The target was the YdhG-like domain-containing protein from a Saprospiraceae bacterium.

Target sequence: MNYELFLDGLHQNQQLLIEIINQQLLSFPEITRKMRYKIPFYDYKSWICYLNPVKPDKVEMCYFRGKQLSNVQGLLEDRGRKLVSGVMLEDPRNLPMEALLDIFAEAVILDEEVNKKKS

Starting minibinder sequence: SRERAREAFELLRRIFLKRGELSPGSVIERLKKNYKRFERIIRRIEKSNLSPDEKEKLIENLAENHEKFVERLIRLLRRIRERRRRR

Structure prediction before any mutation:
């Protein structure tokens, strides 16, 4: 499923949330978006995060190494998951964008460090 | 506003060009695609069920976030570059 078809099936609020986050993340150099399991994933050297629609109109921004992130912003919730933590995105007018991008930047730096040791 | 977002975008372009780290197929192309994505988001906002005042405020917020985003992107690139050079 390509990204455009994925968006077309969503609530307008979810479309706005995803497009806004997508635009911000794809402006980072060396970040790529790939559709996996019918949702958008964002990769650096390995998987960083994905955007999971949560019915009826929300989106969770989920991080694969979420438990290893500092969570100094207090936004990440594991919701009973061992490795993943996410931020529930509800209103495109009230996104804590600076905090969201701080979390993403931390995750990219962590991914760089983890993959540097493997090289 | 959109004017601030454009200024932050130009600052990022100058920094990458000055440092000689830009790839024509990477950062410049990502910045061009970013403008296209921003225009698409504006069209989605206009077609949404938000009130006119809510639409205008959302567009203004997105434009303001660009300035902060550009500064953050530059810092991230510097951190990644420094870590790679230390290996």
């Amino acid at each position: 499923m390509n990204y455009e078809l994925f968006l077309d099936g969503l609530h307008q609020n979810q479309q706005l949330l995803i497009e806004i986050i997508n635009q911000q993340l794809l402006s980072f150099p060396e970040i790529t978006r790939k559709m996996r399991y019918k949702i958008p994933f964002y990769d650096y050297k390995s998987w960083i995060c994905y955007l999971n629609p949560v019915k009826p109109d929300k989106v969770e921004m989920c991080y694969f190494r979420g438990k290893q992130l500092s969570n100094v912003q207090g936004l990440l919730e594991d919701r009973g998951r061992k490795l993943v933590s996410g931020v529930m995105l509800e209103d495109p007018r009230n996104l804590p964008m600076e905090a969201l991008l701080d979390i993403f930047a931390e995750a990219v730096i962590l991914d760089e460090e983890v993959n540097k040791k493997k090289s | 506003s959109r004017e601030r977002a454009r200024e932050a975008f130009e600052l990022l372009r100058r920094i990458f060009l000055k440092r000689g780290e830009l790839s024509p197929g990477s950062v410049i192309e990502r910045l061009k695609k970013n403008y296209k994505r921003f225009e698409r988001i504006i069209r989605r906002i206009e077609k949404s069920n938000l009130s006119p005042d809510e639409k205008e405020k959302l567009i203004e917020n997105l434009a303001e976030n660009h300035e902060k985003f550009v500064e953050r992107l530059i810092r991230l690139l510097r951190r990644i570059r420094e870590r790679r050079r230390r290996r």

All structures and outcomes here were computed, and none was confirmed by experiment.

The first trial made the substitution F38M in the binder's second helix, where Phe38 grazed target Gln23. It rendered the binder more potent in predicted binding, and the variant became the current lead. Met38 also only grazed Gln23, but the binder shifted, with Lys57 and Asn61 reaching target Arg93 and the Asn34 backbone hydrogen bonding to target Gln23. The benefit probably came from this repositioning.

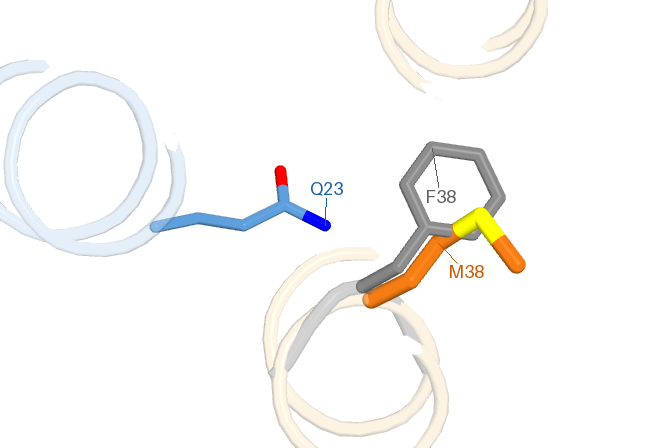
F38M beside target Gln23, with the old side chain gray, the new one orange and the target residue blue. Here and below, any dashes link polar atoms that lie close in one sampled model; some don't hold up in repeat predictions, and the text doesn't count them.

The second trial combined L11K, R30F and I41Y. Binder Leu11 had touched target Ile109, Arg30 target Pro29, and Ile41 target Glu19, Ile20 and Gln23. The computed verdict was a loss. Lys11 stayed on Ile109, Phe30 spread across target Ser27, Phe28 and Pro29, and Tyr41 traded Gln23 for target Leu16, while binder Asn34 lost its contacts with Gln23. Placing a charge against isoleucine may have hurt, though no substitution was isolated.

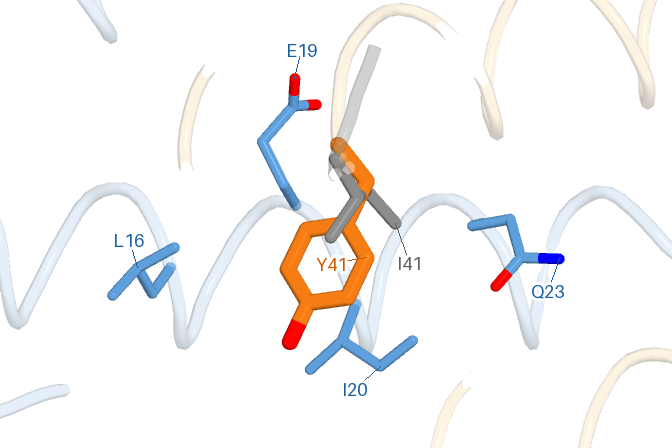
I41Y with target Leu16, Glu19, Ile20 and Gln23.

R44V replaced a second-helix arginine that formed a salt bridge with target Glu19, hydrogen bonded to target Gln15 and touched target Leu7. By prediction, the variant probably bound far less strongly than the current lead. Val44 reached only target Leu16, and this small hydrophobic contact apparently could not make up for the polar ones.

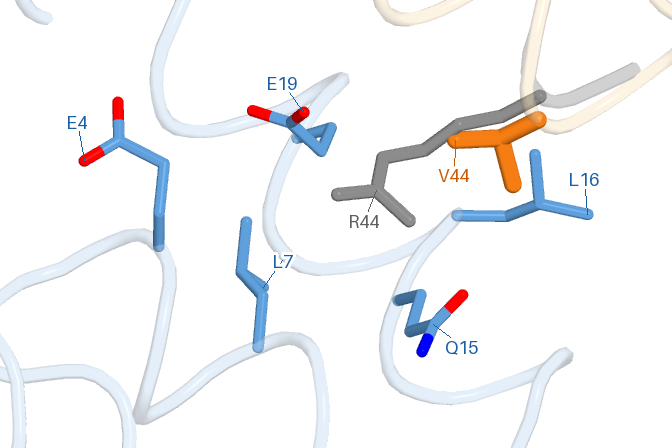
R44V with target Leu7, Gln15, Leu16 and Glu19.

R44N exchanged the same arginine, the partner of target Gln15 and Glu19, for a short, neutral amide. The variant was expected to bind much less tightly than the current lead. It could not be placed reliably on the target. Together with valine, this suggested that the position needed arginine's reach, its charge, or both.

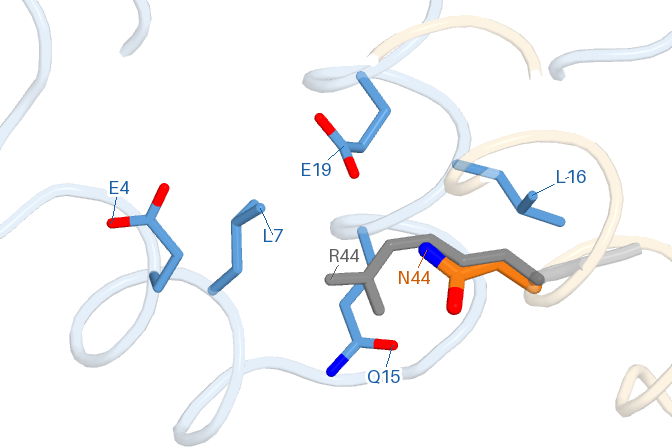
R44N with target Leu7, Gln15, Leu16 and Glu19.

R4I altered the binder's first helix, where Arg4 rested against target Val72. Predicted binding strength persisted at about the same level, and the current lead was kept. Ile4 found no lasting partner, so the original contact probably contributed little.

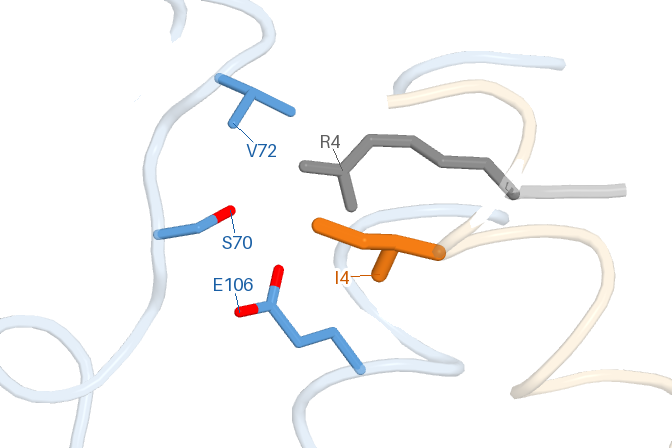
R4I with target Ser70, Val72 and Glu106.

The next trial joined E21N, N65H and F69W. Binder Glu21, in a loop, lay against the similarly charged target Glu30, while third-helix Asn65 and Phe69 touched target Gln24 and Ser27, respectively. The modelled outcome was a binder likely looser than the current lead. Asn21 and Trp69 hydrogen bonded to Glu30 and Ser27, and His65 met target Met97. However, binder Asn34 and Arg72 lost hydrogen bonds to target Gln23 and Ser27, which may have outweighed the new ones.

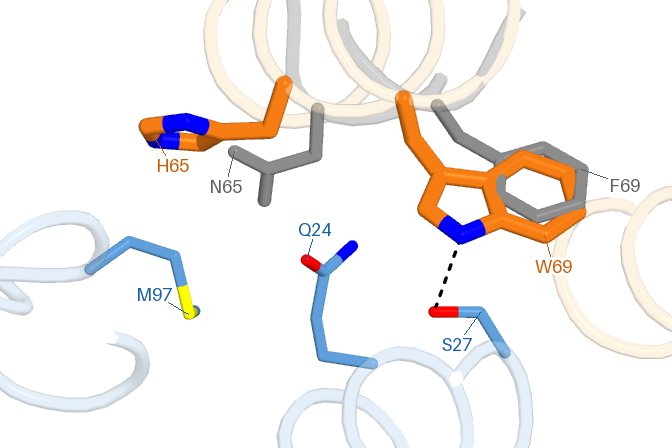
N65H and F69W with target Gln24, Ser27 and Met97.

L11M changed the first-helix leucine lying on target Ile109. It left the binder neither more nor less potent in predicted binding and was not adopted. Met11 kept the contact, suggesting that another hydrophobic side chain of similar size served equally well.

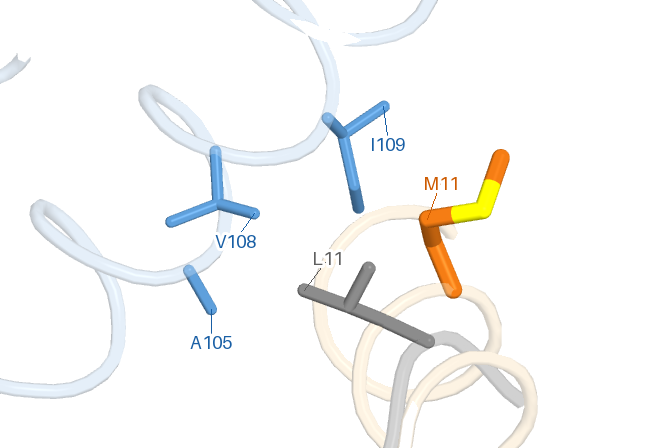
L11M with target Ala105, Val108 and Ile109.

L50V shortened a binder loop residue that only brushed target Leu16. The predicted verdict was a large loss. Val50 had no stable target contact, binder Asn34 lost its backbone hydrogen bond to target Gln23, and binder Asn65 left target Gln24. Leucine's own faint contact did not explain so large an effect; it may have helped hold the neighboring helices in place.

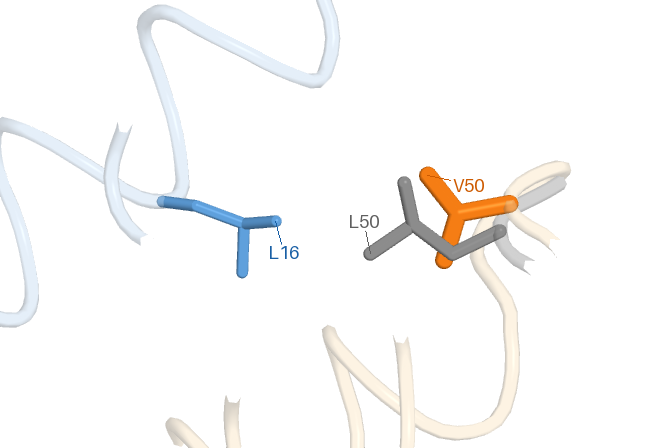
L50V beside target Leu16.

L73Q put an amide in the third helix, where Leu73 had no consistent contact with the target. As modelled, the variant probably bound more strongly, and it became the current lead, retaining F38M. Gln73 lightly touched target Ser27 and binder Ile15 reached target Glu112, although binder Arg72 lost its hydrogen bond to Ser27 and binder Arg19 approached the similarly charged target Lys45. These mixed changes offered no clear explanation.

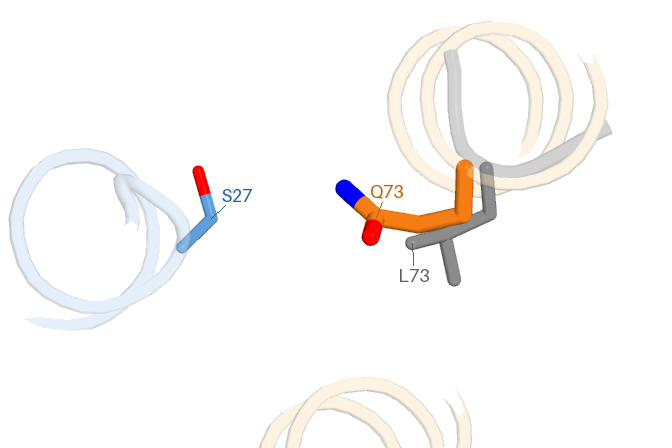
L73Q beside target Ser27.

N65A trimmed the third-helix asparagine that lay against target Gln24. This variant was expected to bind less tightly than the current lead. Ala65 scarcely reached Gln24, and binder Lys57 parted from target Arg93. A methyl group was probably too small to maintain the fit there.

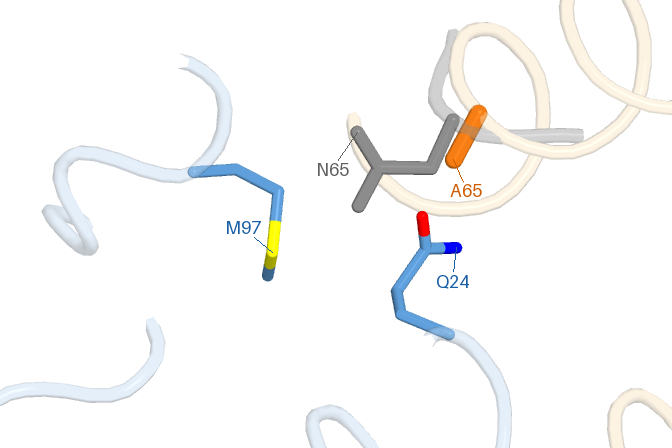
N65A with target Gln24 and Met97.

E21D, E54A and L58R came together. Binder Glu21 adjoined target Glu30; in the third helix, Glu54 formed a salt bridge with target Arg93, and Leu58 leaned on target Pro92 and Arg93. Predicted binding strength shrank sharply, and no dependable binding arrangement emerged. Removing an acid while adding a positive charge near Arg93 plausibly turned attraction into repulsion, but the individual effects remained unknown.

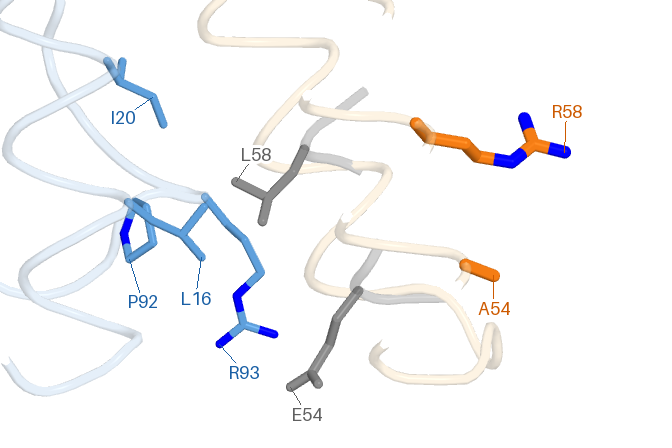
L58R and E54A laid onto the earlier design's pose, with target Leu16, Ile20, Pro92 and Arg93.

Another trial combined E21A, G25A and F69L. Binder Glu21 sat against target Glu30, second-helix Gly25 had no regular target partner, and Phe69 touched target Ser27. The computed outcome was a binder likely tighter than the current lead, so all three substitutions were carried forward. Ala21 and Leu69 kept those contacts, and Ala25 made none. Binder Phe9 gained target Ala105 and binder Arg30 hydrogen bonded to the Ser27 backbone, while binder Asn65 left target Gln24. Relief of charge repulsion, a steadier helix and a better fit at Ser27 were all possible contributors.

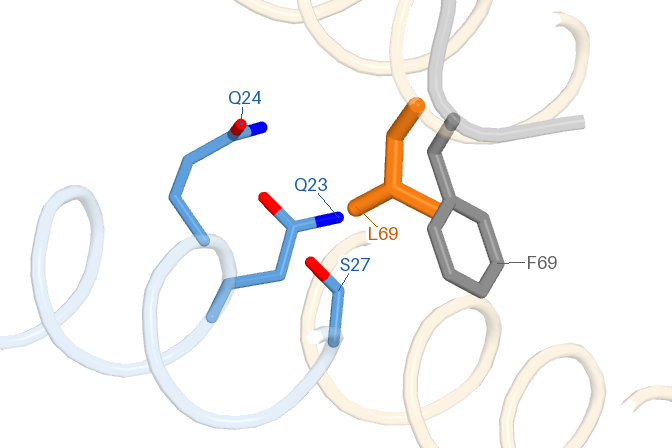
F69L with target Gln23, Gln24 and Ser27.

R30Y replaced the second-helix arginine that touched target Ser27 and Pro29 and hydrogen bonded to the Ser27 backbone. It rendered the binder far less potent in predicted binding. Tyr30 kept the Ser27 interactions but lost Pro29, and the binder shifted, pulling Ala5 off target Asp102 and Phe9 off target Phe28 and Ala105. New third-helix contacts apparently did not compensate for loosening the first helix.

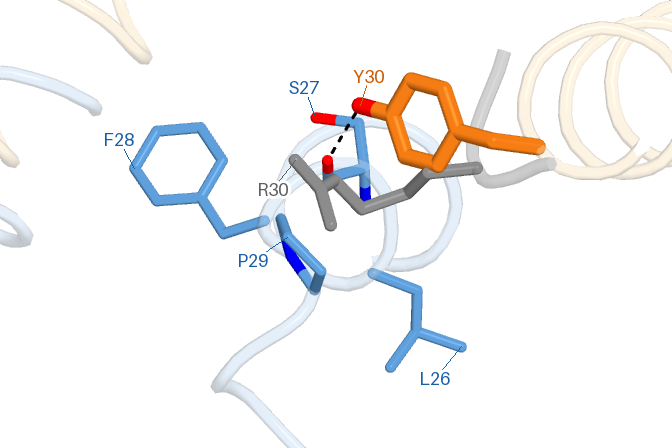
R30Y with target Leu26, Ser27, Phe28 and Pro29.

I41V removed one carbon from the second-helix isoleucine nestled against target Glu19 and Ile20. The prediction's verdict was a loss. Val41 retained Glu19 but no longer reached Ile20, and binder Phe16 and Arg30 lost packing against target Glu30 and Ser27. The extra carbon probably mattered for reaching the hydrophobic Ile20.

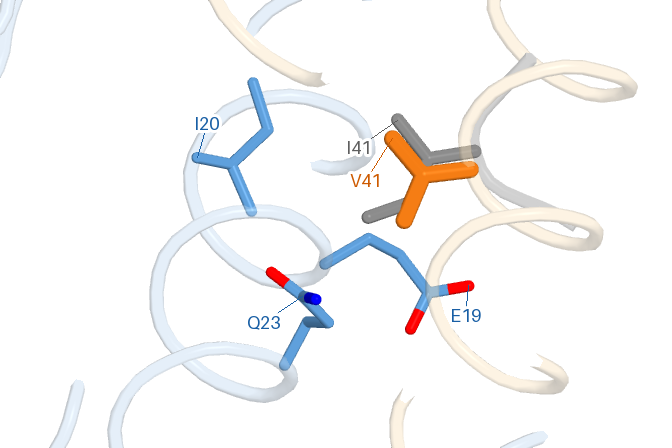
I41V with target Glu19, Ile20 and Gln23.

R40A removed a second-helix arginine that formed a salt bridge with target Glu19. By prediction, the variant probably bound about as strongly, and the current lead stood. Ala40 made no persistent contact. Binder Arg44 also paired with Glu19, which may have made this bridge dispensable.

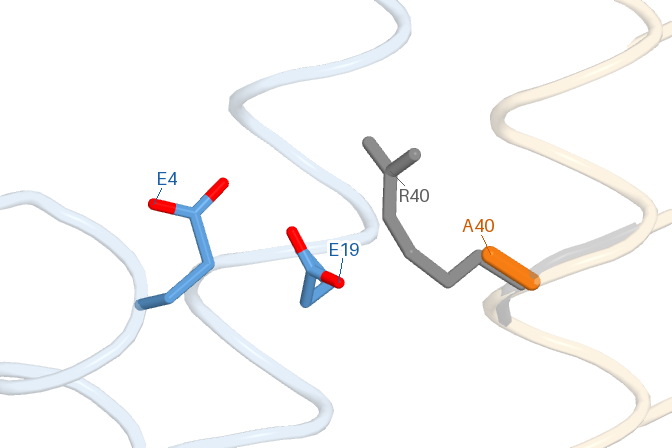
R40A with target Glu4 and Glu19.

N61W placed a large ring in the third helix, where Asn61 hydrogen bonded to the backbone of target Arg93. The variant was expected to bind far less tightly than the current lead. Trp61 touched target Ile20 and Met97 instead, and the binder moved, gaining salt bridges near its C-terminus but losing contacts made by its Ala5 and Phe9. The ring's bulk and the missing hydrogen bond likely disturbed the overall fit.

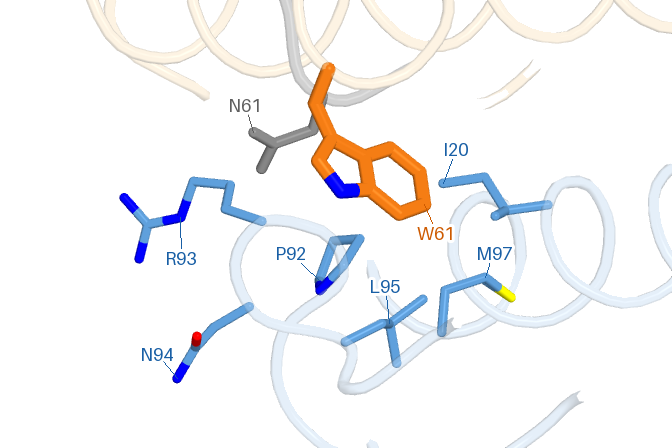
N61W with target Ile20, Pro92, Arg93 and Met97.

I28R, I41V and N61F were tried together. Binder Ile28, in the second helix, had no sustained target contact, Ile41 touched target Glu19 and Ile20, and Asn61 bonded to the target Arg93 backbone. Computed binding strength shrank greatly. Arg28 found no partner, Val41 again lost Ile20, and Phe61 met target Met97, while binder Asn34 and His66 lost hydrogen bonds to target Gln23. I41V had hurt alone, and another aromatic residue at position 61 may have added to the damage.

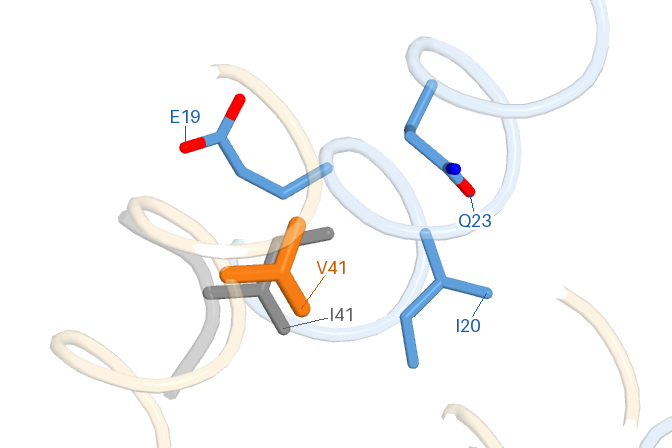
I41V with target Glu19, Ile20 and Gln23.

K47R changed a second-helix lysine that skimmed target Gln12. The modelled outcome was a binder likely on par with the current lead, which was retained. Arg47 had no lasting target contact, suggesting that this position was peripheral.

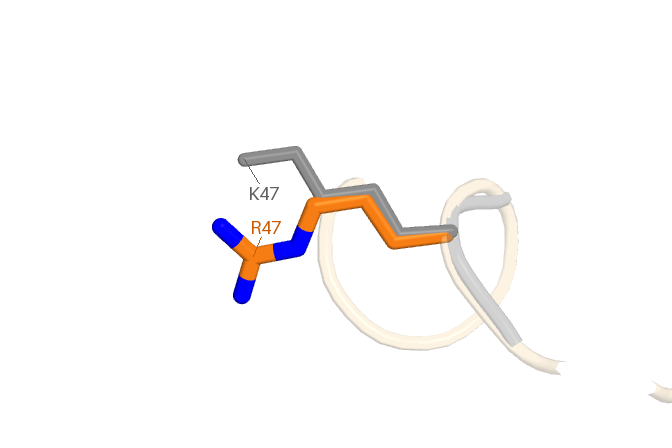
K47R, with no target residue close enough to be drawn.

The best design carried E21A, G25A, F38M, F69L and L73Q. It was predicted to bind far better than the starting design, with a confidently modelled interface.

Final sequence: SRERAREAFELLRRIFLKRGALSPASVIERLKKNYKRMERIIRRIEKSNLSPDEKEKLIENLAENHEKLVERQIRLLRRIRERRRRR

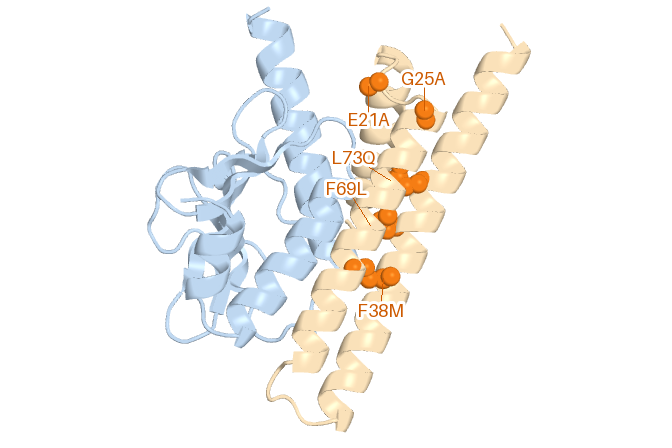
The final complex, with the target pale blue, the binder pale orange and side chains that differ from the start as orange spheres.

The predictions favored a binder that engaged this target with all three helices. In the second helix, they favored a long, positive Arg44 for target Gln15 and Glu19, a hydrophobic Ile41 large enough to reach target Ile20, and Arg30 against target Ser27 and Pro29. In the third, they favored the small amides of Asn61, at the target Arg93 backbone, and Asn65, which ended up against target Met97. Binder Glu54 and Leu58 supplied an acid and a hydrophobic surface for Arg93, although they were only changed as part of a group. The first helix laid hydrophobic Phe9, Leu11 and Leu12 over the target patch formed by Phe28, Ala105, Val108 and Ile109.

The predictions also favored binder Met38, Leu50 and Gln73, despite their modest direct contacts, and Ala21, Ala25 and Leu69 as a set. Binder positions 4, 40 and 47 tolerated the substitutions tried, as position 11 did methionine. The changes to avoid were shortening binder residues 41, 44, 50 or 65, placing aromatic rings at 30 or 61, and probably adding positive charge beside target Arg93.